Researcher: The target is the flavin prenyltransferase UbiX from Alphaproteobacteria: MTKTRVVLGVSGASGAVLSLAVARHLTSADIEIDLVVSPAARLTLAQECGPDALKELRQSASRHHAPADIGASIASGSVPVSGMIVAPCSMRSLGAIAHGLDDNLLTRAAGVQLKERRPLVLLTREAPLTLAHLRNMTAAAEMGAIILPPVPAFYLNPVNITEIADQIAARAVDCLKVCEPAAKQWHPGNEADPVDRSESKLHIP

The starting nanobody, numbered sequentially, is: QLQLVESGGGLVQAGGSMRLSCAASRNVFFFDMGWHRQAPGKQRELVAKIYFVFTYYADSVKGRFTISRDNTKNTVYLQMNSLKVEDTAVYYCAANDSVRRLTYWGQGTQVTVSS

Predicted starting complex, target first:
Amino acid sequence: MTKTRVVLGVSGASGAVLSLAVARHLTSADIEIDLVVSPAARLTLAQECGPDALKELRQSASRHHAPADIGASIASGSVPVSGMIVAPCSMRSLGAIAHGLDDNLLTRAAGVQLKERRPLVLLTREAPLTLAHLRNMTAAAEMGAIILPPVPAFYLNPVNITEIADQIAARAVDCLKVCEPAAKQWHPGNEADPVDRSESKLHIP
Amino acid sequence: QLQLVESGGGLVQAGGSMRLSCAASRNVFFFDMGWHRQAPGKQRELVAKIYFVFTYYADSVKGRFTISRDNTKNTVYLQMNSLKVEDTAVYYCAANDSVRRLTYWGQGTQVTVSS
């Protein structure tokens, strides 16, 4: 039996920690990762997440592909991946995906998900947004992409950056629909969190 | 599945320094790694934690303690400087897998600070 296989694209928007959090969630769910890291994302990973971040991200992946390698397996719809997350998704990558440019492996692999009608989740990180950015998000959404800006879910009462990044990553992986939902849910009153497998849903801050 | 072994504890005079080590049985880069302590008759409290490059310190140790890791050795450290008698406790290494909602604990190492 082959394991579930997904593509993780990492582009150069701020929020490189999101790529690490997504990789953590995918590997914890026993999902194989095909990794593509843009040249700009190599810089943001080092700057925002430290000198070991890219190495550790690559080690967590089953396969990693150069962004220039348009002949890689994930450039073909015949390769049975279950979907793709772009975390973070730069406005440049969004624009290329929205208009089908296929100008590198990351944007090509994203286009493959769309043409094969597989989930494509774009963690579009930019604020404030221009009208062109909004139009590109609209175009990508019309093609079936899930536009998931990496905004905090403040109602979950996060106490640090780590919890915020993990909740956004969990939501992104949930949108692929390849495993049991992991994102925290709002529970009014005394209802239990259905994904809590340990003692308390509160962890040491 | 994940084993944590603390070392480096012992007796030290106030004002002194000590480094605790936590050796993990496998790569823990993606875990939320931390040090907790429990003094006699008190509840276990978080001392420091590290998640990728983000660190947290309890107010009582900020500026004196430093958490770090060596990913090639699967080891997390707690450097403790300017030790005070109130730092006396059993120190525990913890690895939190927030996705699975599981926390793995080491056996603890005693730190005793004498005046």

Modeller: All structures and binding effects here are computed, not measured, and may be mistaken.

Researcher: Does the S98T variant enhance binding to UbiX?

Modeller: No, predicted binding is about the same. In the binder's CDR3, Ser98 hydrogen-bonds to target Arg24 and Asp166. Threonine keeps the hydroxyl and the Asp166 bond, which apparently suffices. Only improvements carry forward, so the starting design remains the baseline.

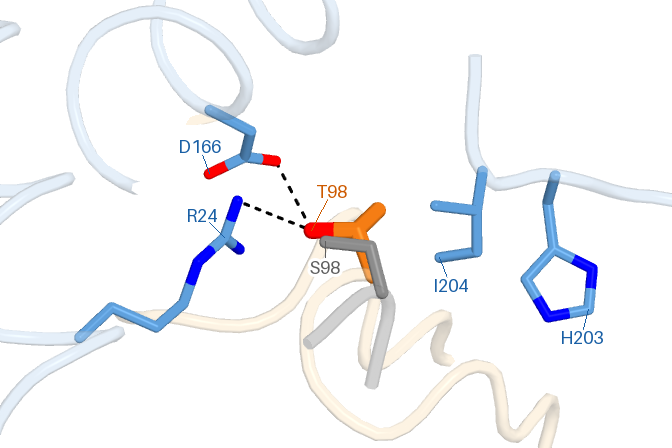
S98T, with the old side chain gray, the new one orange and target residues, including Arg24 and Asp166, blue. Dashes in these pictures mark polar contacts in a single prediction; some don't hold up in repeat predictions, and the text doesn't count them.

Researcher: In what direction, if any, would F29R/S98N move binding?

Modeller: Sharply downward, in the prediction. Phe29 in CDR1 rests against target Leu20 and Glu56, and the variant cannot be placed reliably. Losing that ring may be costly, but Ser98 changes too.

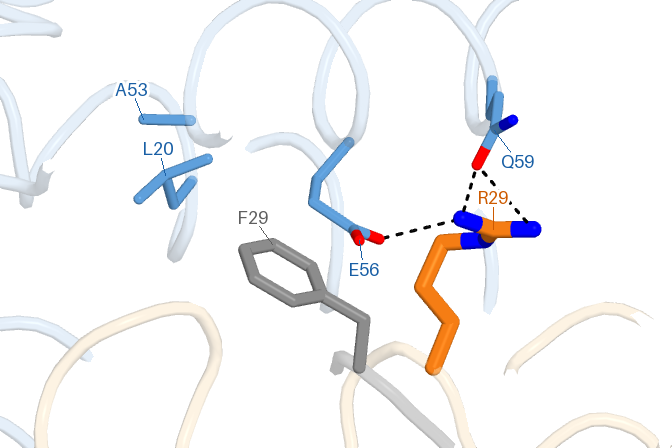
F29R beside target Leu20, Ala53 and Glu56.

Researcher: If the binder carried F52M/N96G, would binding get stronger?

Modeller: No, it is expected to stay about the same. Methionine in CDR2 keeps Phe52's contacts with target Val17 and Leu20 and reaches Cys49, so another hydrophobic side chain seems acceptable. Binder Asn96 only grazes target Arg24, and glycine has no lasting contact.

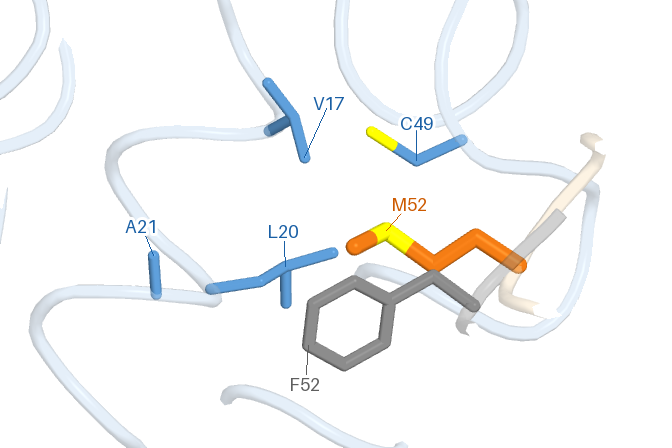
F52M among target Val17, Leu20 and Cys49.

Researcher: Tell me what F52M/F54V does to affinity.

Modeller: It lowers predicted affinity, leaving no dependable pose. Binder Phe54 lies against target Val17 and Ile161. Since F52M is tolerated alongside N96G, I suspect valine is too small for this hydrophobic patch.

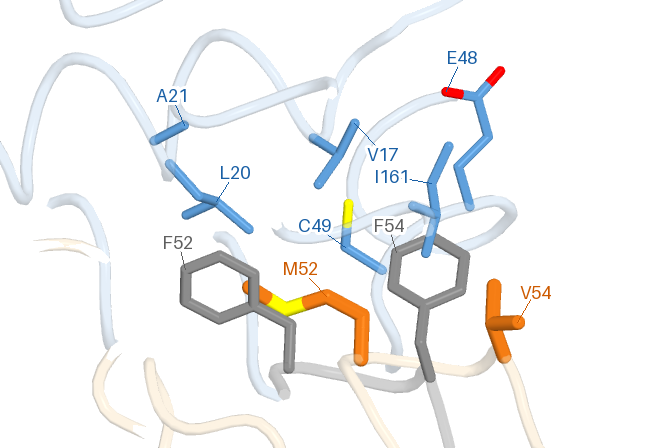
F52M/F54V with target Val17, Leu20 and Ile161.

Researcher: Does N27V/F29N enhance binding?

Modeller: No, it greatly reduces modelled binding, and the placement becomes uncertain. Valine cannot make binder Asn27's hydrogen bond to target Glu56, and asparagine is a poor substitute for a ring against target Leu20. Either loss could matter.

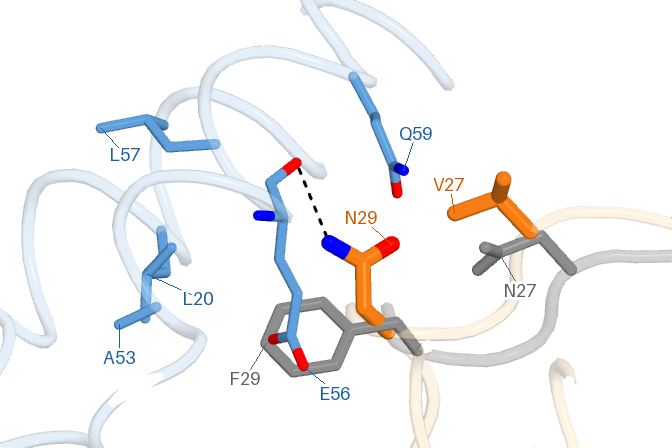
N27V/F29N near target Leu20 and Glu56.

Researcher: Which way, if any, would R100S/R101K move binding?

Modeller: It stays roughly put in the prediction. Binder Arg100's hydrogen bond to the backbone of target Ser28 disappears, while position 101 remains peripheral. Target Arg24 trades its bond with binder Ser98 for a salt bridge with Asp97, possibly compensating.

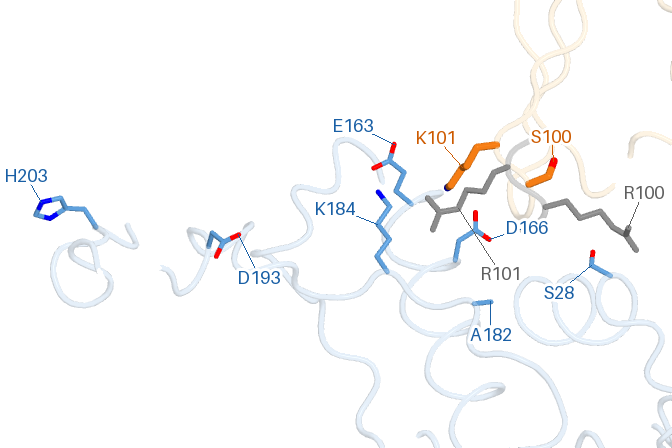
R100S/R101K with target Ser28, Asp166 and Ala182.

Researcher: With Y51F, would binding get stronger?

Modeller: No, computed binding hardly changes. Removing this CDR2 hydroxyl costs hydrogen bonds to target Arg24 and Asp166, though the ring still meets Thr162. Those bonds may barely repay the cost of taking the hydroxyl out of water.

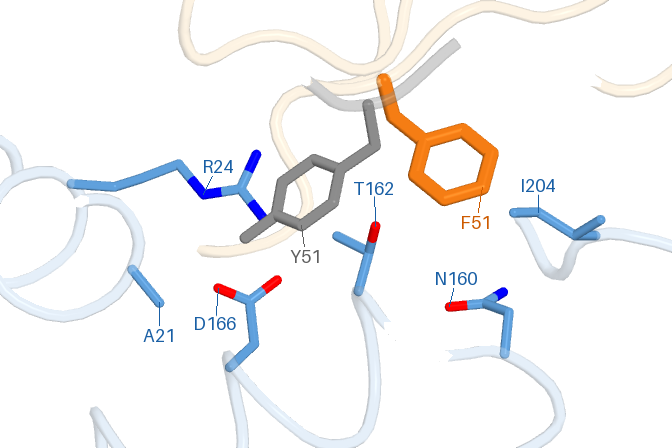
Y51F beside target Arg24, Thr162 and Asp166.

Researcher: What does N96L/R100Y do to affinity?

Modeller: It is predicted to lower it. In the baseline, these CDR3 positions lie by target Arg24 and Ser28. Both tolerate smaller residues in earlier steps, so bulky replacements may fit poorly, but there is no trustworthy pose to confirm that.

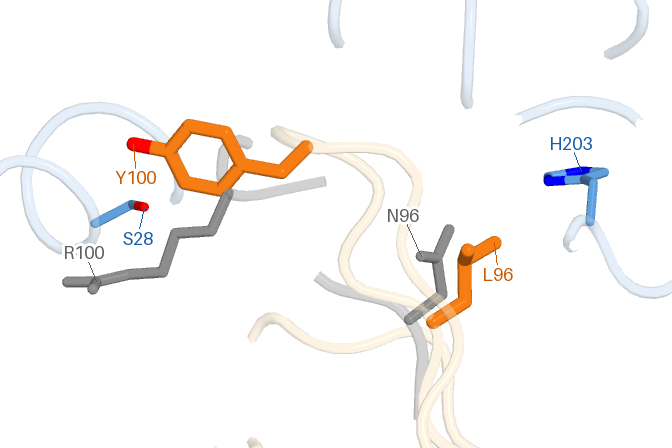
N96L/R100Y near target Ser28 and His203.

Researcher: Does the D32E/S98T variant enhance binding?

Modeller: Yes, it enhances predicted binding and becomes the baseline. Asp32 in CDR1 only brushes target Arg24 and Thr162, whereas the longer glutamate hydrogen-bonds to Thr162. Binder Thr98 bonds to target Arg24 and Asp166, and neighbouring Val99 gains contact with Arg24. S98T alone is neutral, which points to glutamate's reach, though the substitutions may cooperate.

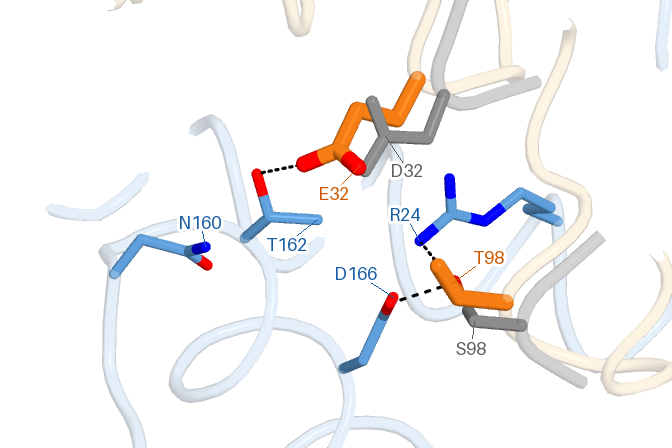
D32E/S98T with target Arg24, Thr162 and Asp166.

Researcher: In what direction, if any, would K49S/D97S move binding from there?

Modeller: Far downward, by prediction, with no settled pose. Binder Lys49 and Asp97 merely skim target Asn160 and Ser28, respectively, so their contacts do not explain the drop.

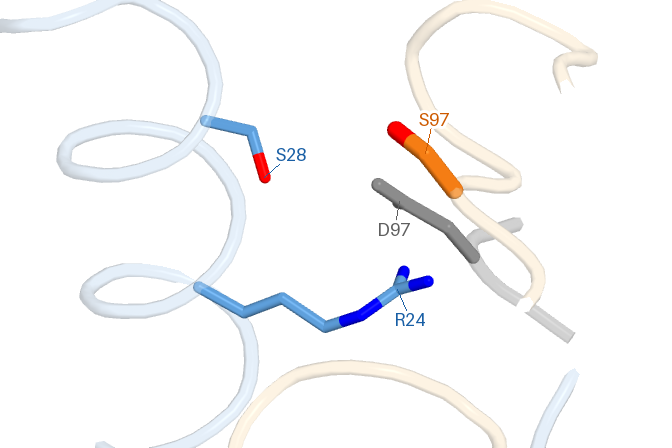
D97S beside target Arg24 and Ser28.

Researcher: Would D97N alone make binding stronger?

Modeller: No, it is expected to weaken instead. Asparagine also makes little contact, but the binder shifts, losing the packing of Val99 against target Arg24 and Arg100 against target Ser28. Aspartate's charge may help position CDR3.

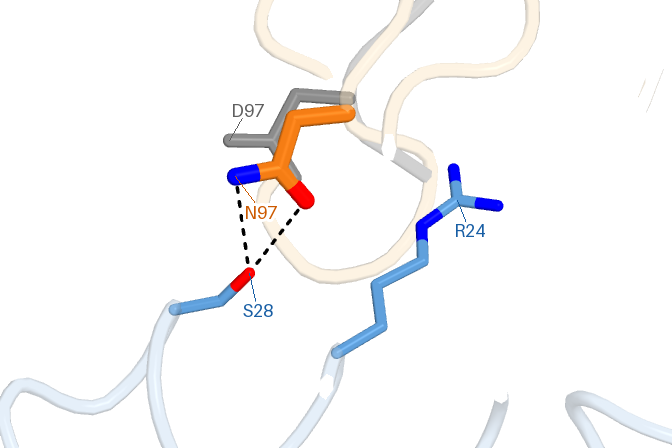
D97N beside target Arg24 and Ser28.

Researcher: Tell me what F29R by itself does to affinity.

Modeller: It lowers computed affinity severely, and no convincing pose remains. Baseline Phe29 nestles against target Leu20, Ala53 and Glu56. Although arginine could pair with that glutamate, the site appears to need a nonpolar surface more.

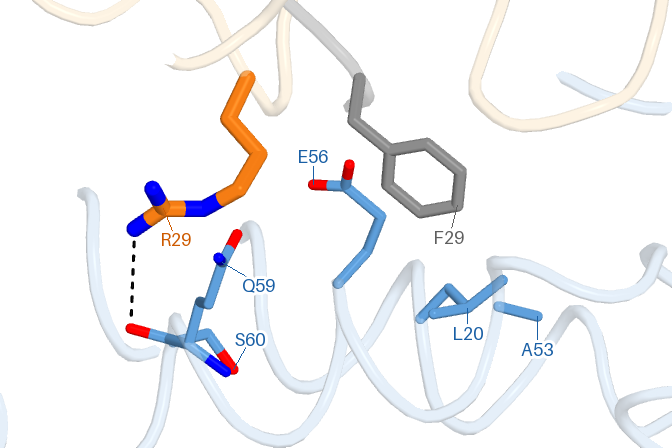
F29R among target Leu20, Ala53 and Glu56.

Researcher: Does V53A enhance binding?

Modeller: Yes, modelled binding improves, and V53A joins the baseline. Both valine and alanine at this CDR2 position touch target Cys49. The smaller group may fit more comfortably, but the contacts show no clear cause.

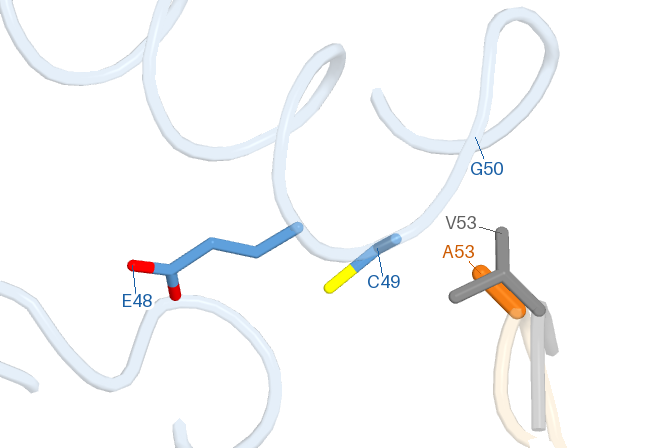
V53A next to target Glu48, Cys49 and Gly50.

Researcher: Which way, if any, would F30E move binding?

Modeller: Steeply downward, as predicted binding goes. Phe30 in CDR1 spans target Leu20, Arg24, Glu56 and Ser60. Glutamate holds only Arg24, through packing and a backbone hydrogen bond. The binder shifts, and its framework Asn71 loses a hydrogen bond to target Asp52. Charge seems unable to replace the ring's broad packing.

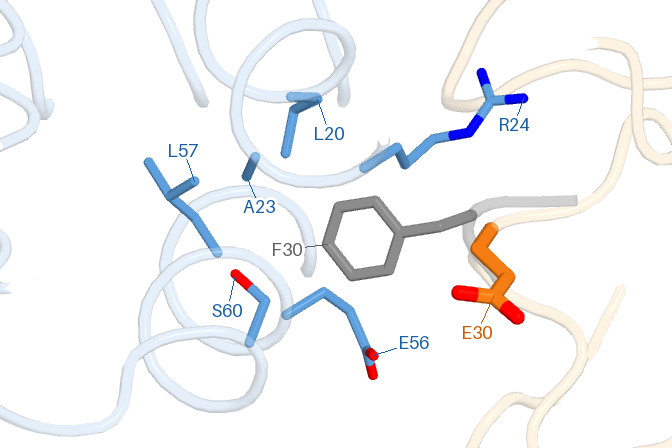
F30E among target Leu20, Arg24, Glu56 and Ser60.

Researcher: If the binder carried F54I, would binding get stronger?

Modeller: No, it is predicted to weaken. Isoleucine retains target Ile161 but loses Val17. As the earlier valine pairing suggests, hydrophobicity alone seems insufficient without the ring's reach.

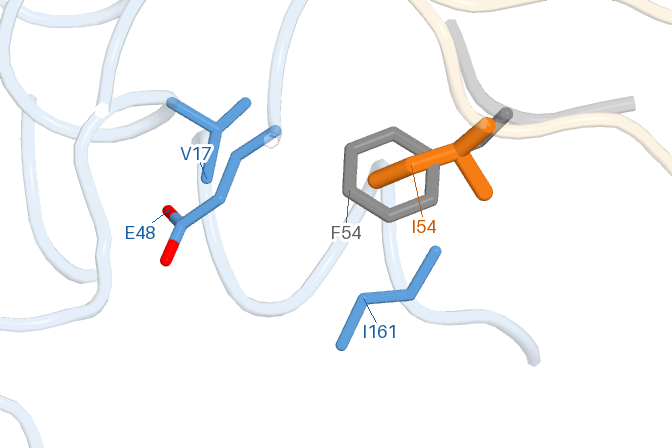
F54I with target Val17 and Ile161.

Researcher: What does F29E/R101G do to affinity?

Modeller: It greatly lowers expected affinity, leaving the pose unresolved. The binder gives up Phe29's ring and Arg101's side chain, which lies against target Lys184. A carboxylate near target Leu20 and Glu56 is probably unfavorable, though this step cannot separate the substitutions.

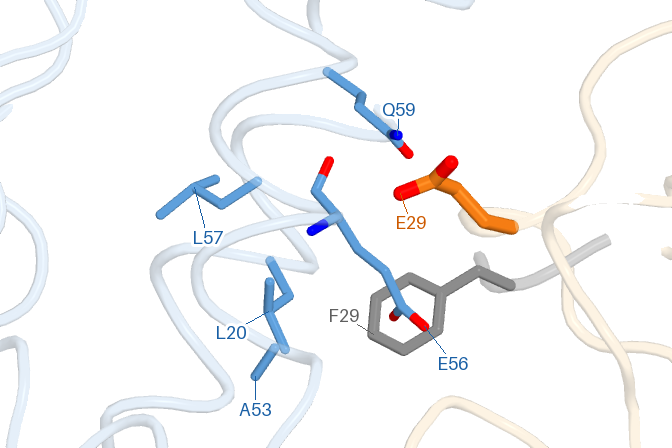
F29E near target Leu20, Ala53 and Glu56.

Researcher: Does F30W enhance binding?

Modeller: No, predicted binding is essentially unaltered, so Phe30 stays. Tryptophan keeps the same target partners and adds Ala23 and Leu57. There appears to be room for a larger ring, but extra contact need not bring a gain.

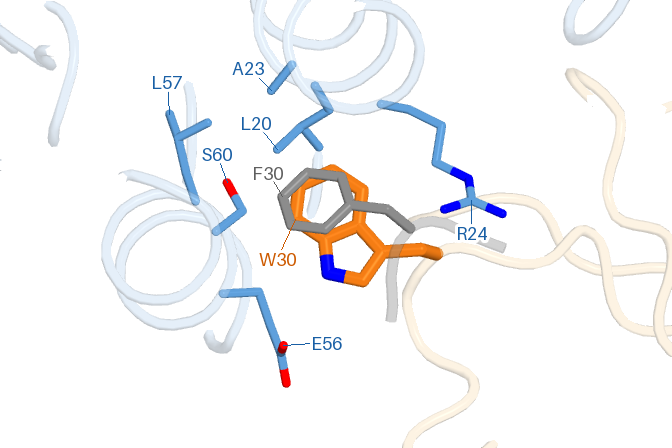
F30W among target Leu20, Ala23, Arg24 and Leu57.

Researcher: In what direction, if any, would Y51D move binding?

Modeller: Upward in the prediction, so it is kept. In the current baseline, Tyr51 simply leans on target Thr162. Aspartate retains that contact, hydrogen-bonds to Thr162 and forms a salt bridge with target Arg24. Binder Phe52 gains target Ala21 and Arg24, while Phe30 exchanges Leu20 and Glu56 for Ala23. The new interactions plausibly outweigh repulsion from nearby target Asp166.

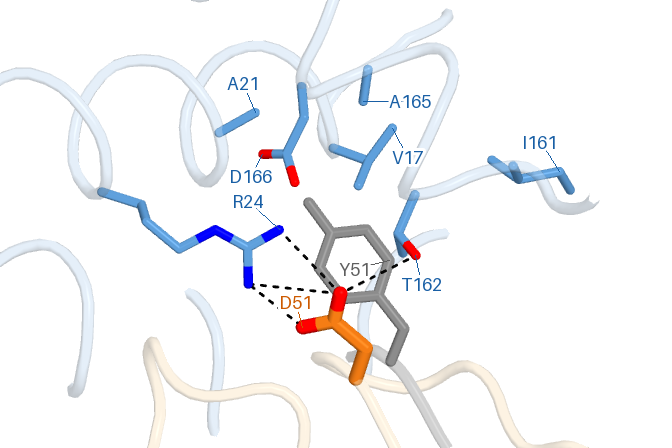
Y51D beside target Arg24, Thr162 and Asp166.

Researcher: Which design is best overall?

Modeller: D32E/Y51D/V53A/S98T, which has a confidently modelled interface and is predicted to bind far better than the start: QLQLVESGGGLVQAGGSMRLSCAASRNVFFFEMGWHRQAPGKQRELVAKIDFAFTYYADSVKGRFTISRDNTKNTVYLQMNSLKVEDTAVYYCAANDTVRRLTYWGQGTQVTVSS

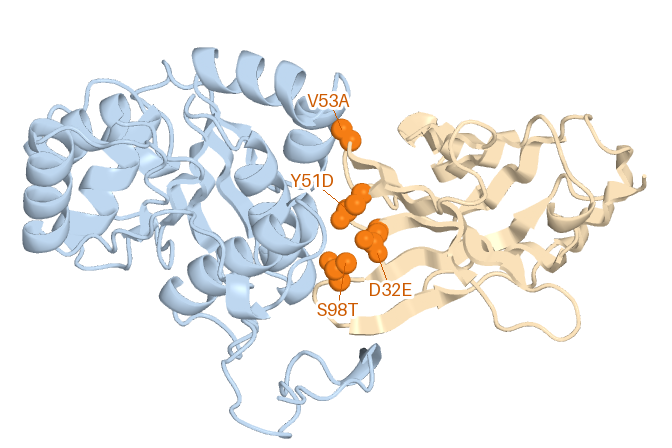
The final complex, with the target pale blue, the binder pale orange and the D32E/Y51D/V53A/S98T side chains as orange spheres.

Researcher: What does this target want from a binder?

Modeller: The predictions favor aromatic rings at binder positions 29 and 30, against the helical surface around target Leu20, Arg24 and Glu56, and at 54, across target Val17 and Ile161. Position 52 suits a hydrophobic residue, and 53 prefers alanine to valine.

They also favor a polar network beside that packing: binder Asp51 paired with target Arg24, Glu32 within reach of target Thr162, and a hydroxyl at 98 facing target Asp166. Binder Asp97 is worth keeping despite its scant contact.

On these predictions, avoid charged or polar replacements for Phe29, glutamate at 30, smaller branched residues at 54, and the N96L/R100Y pair.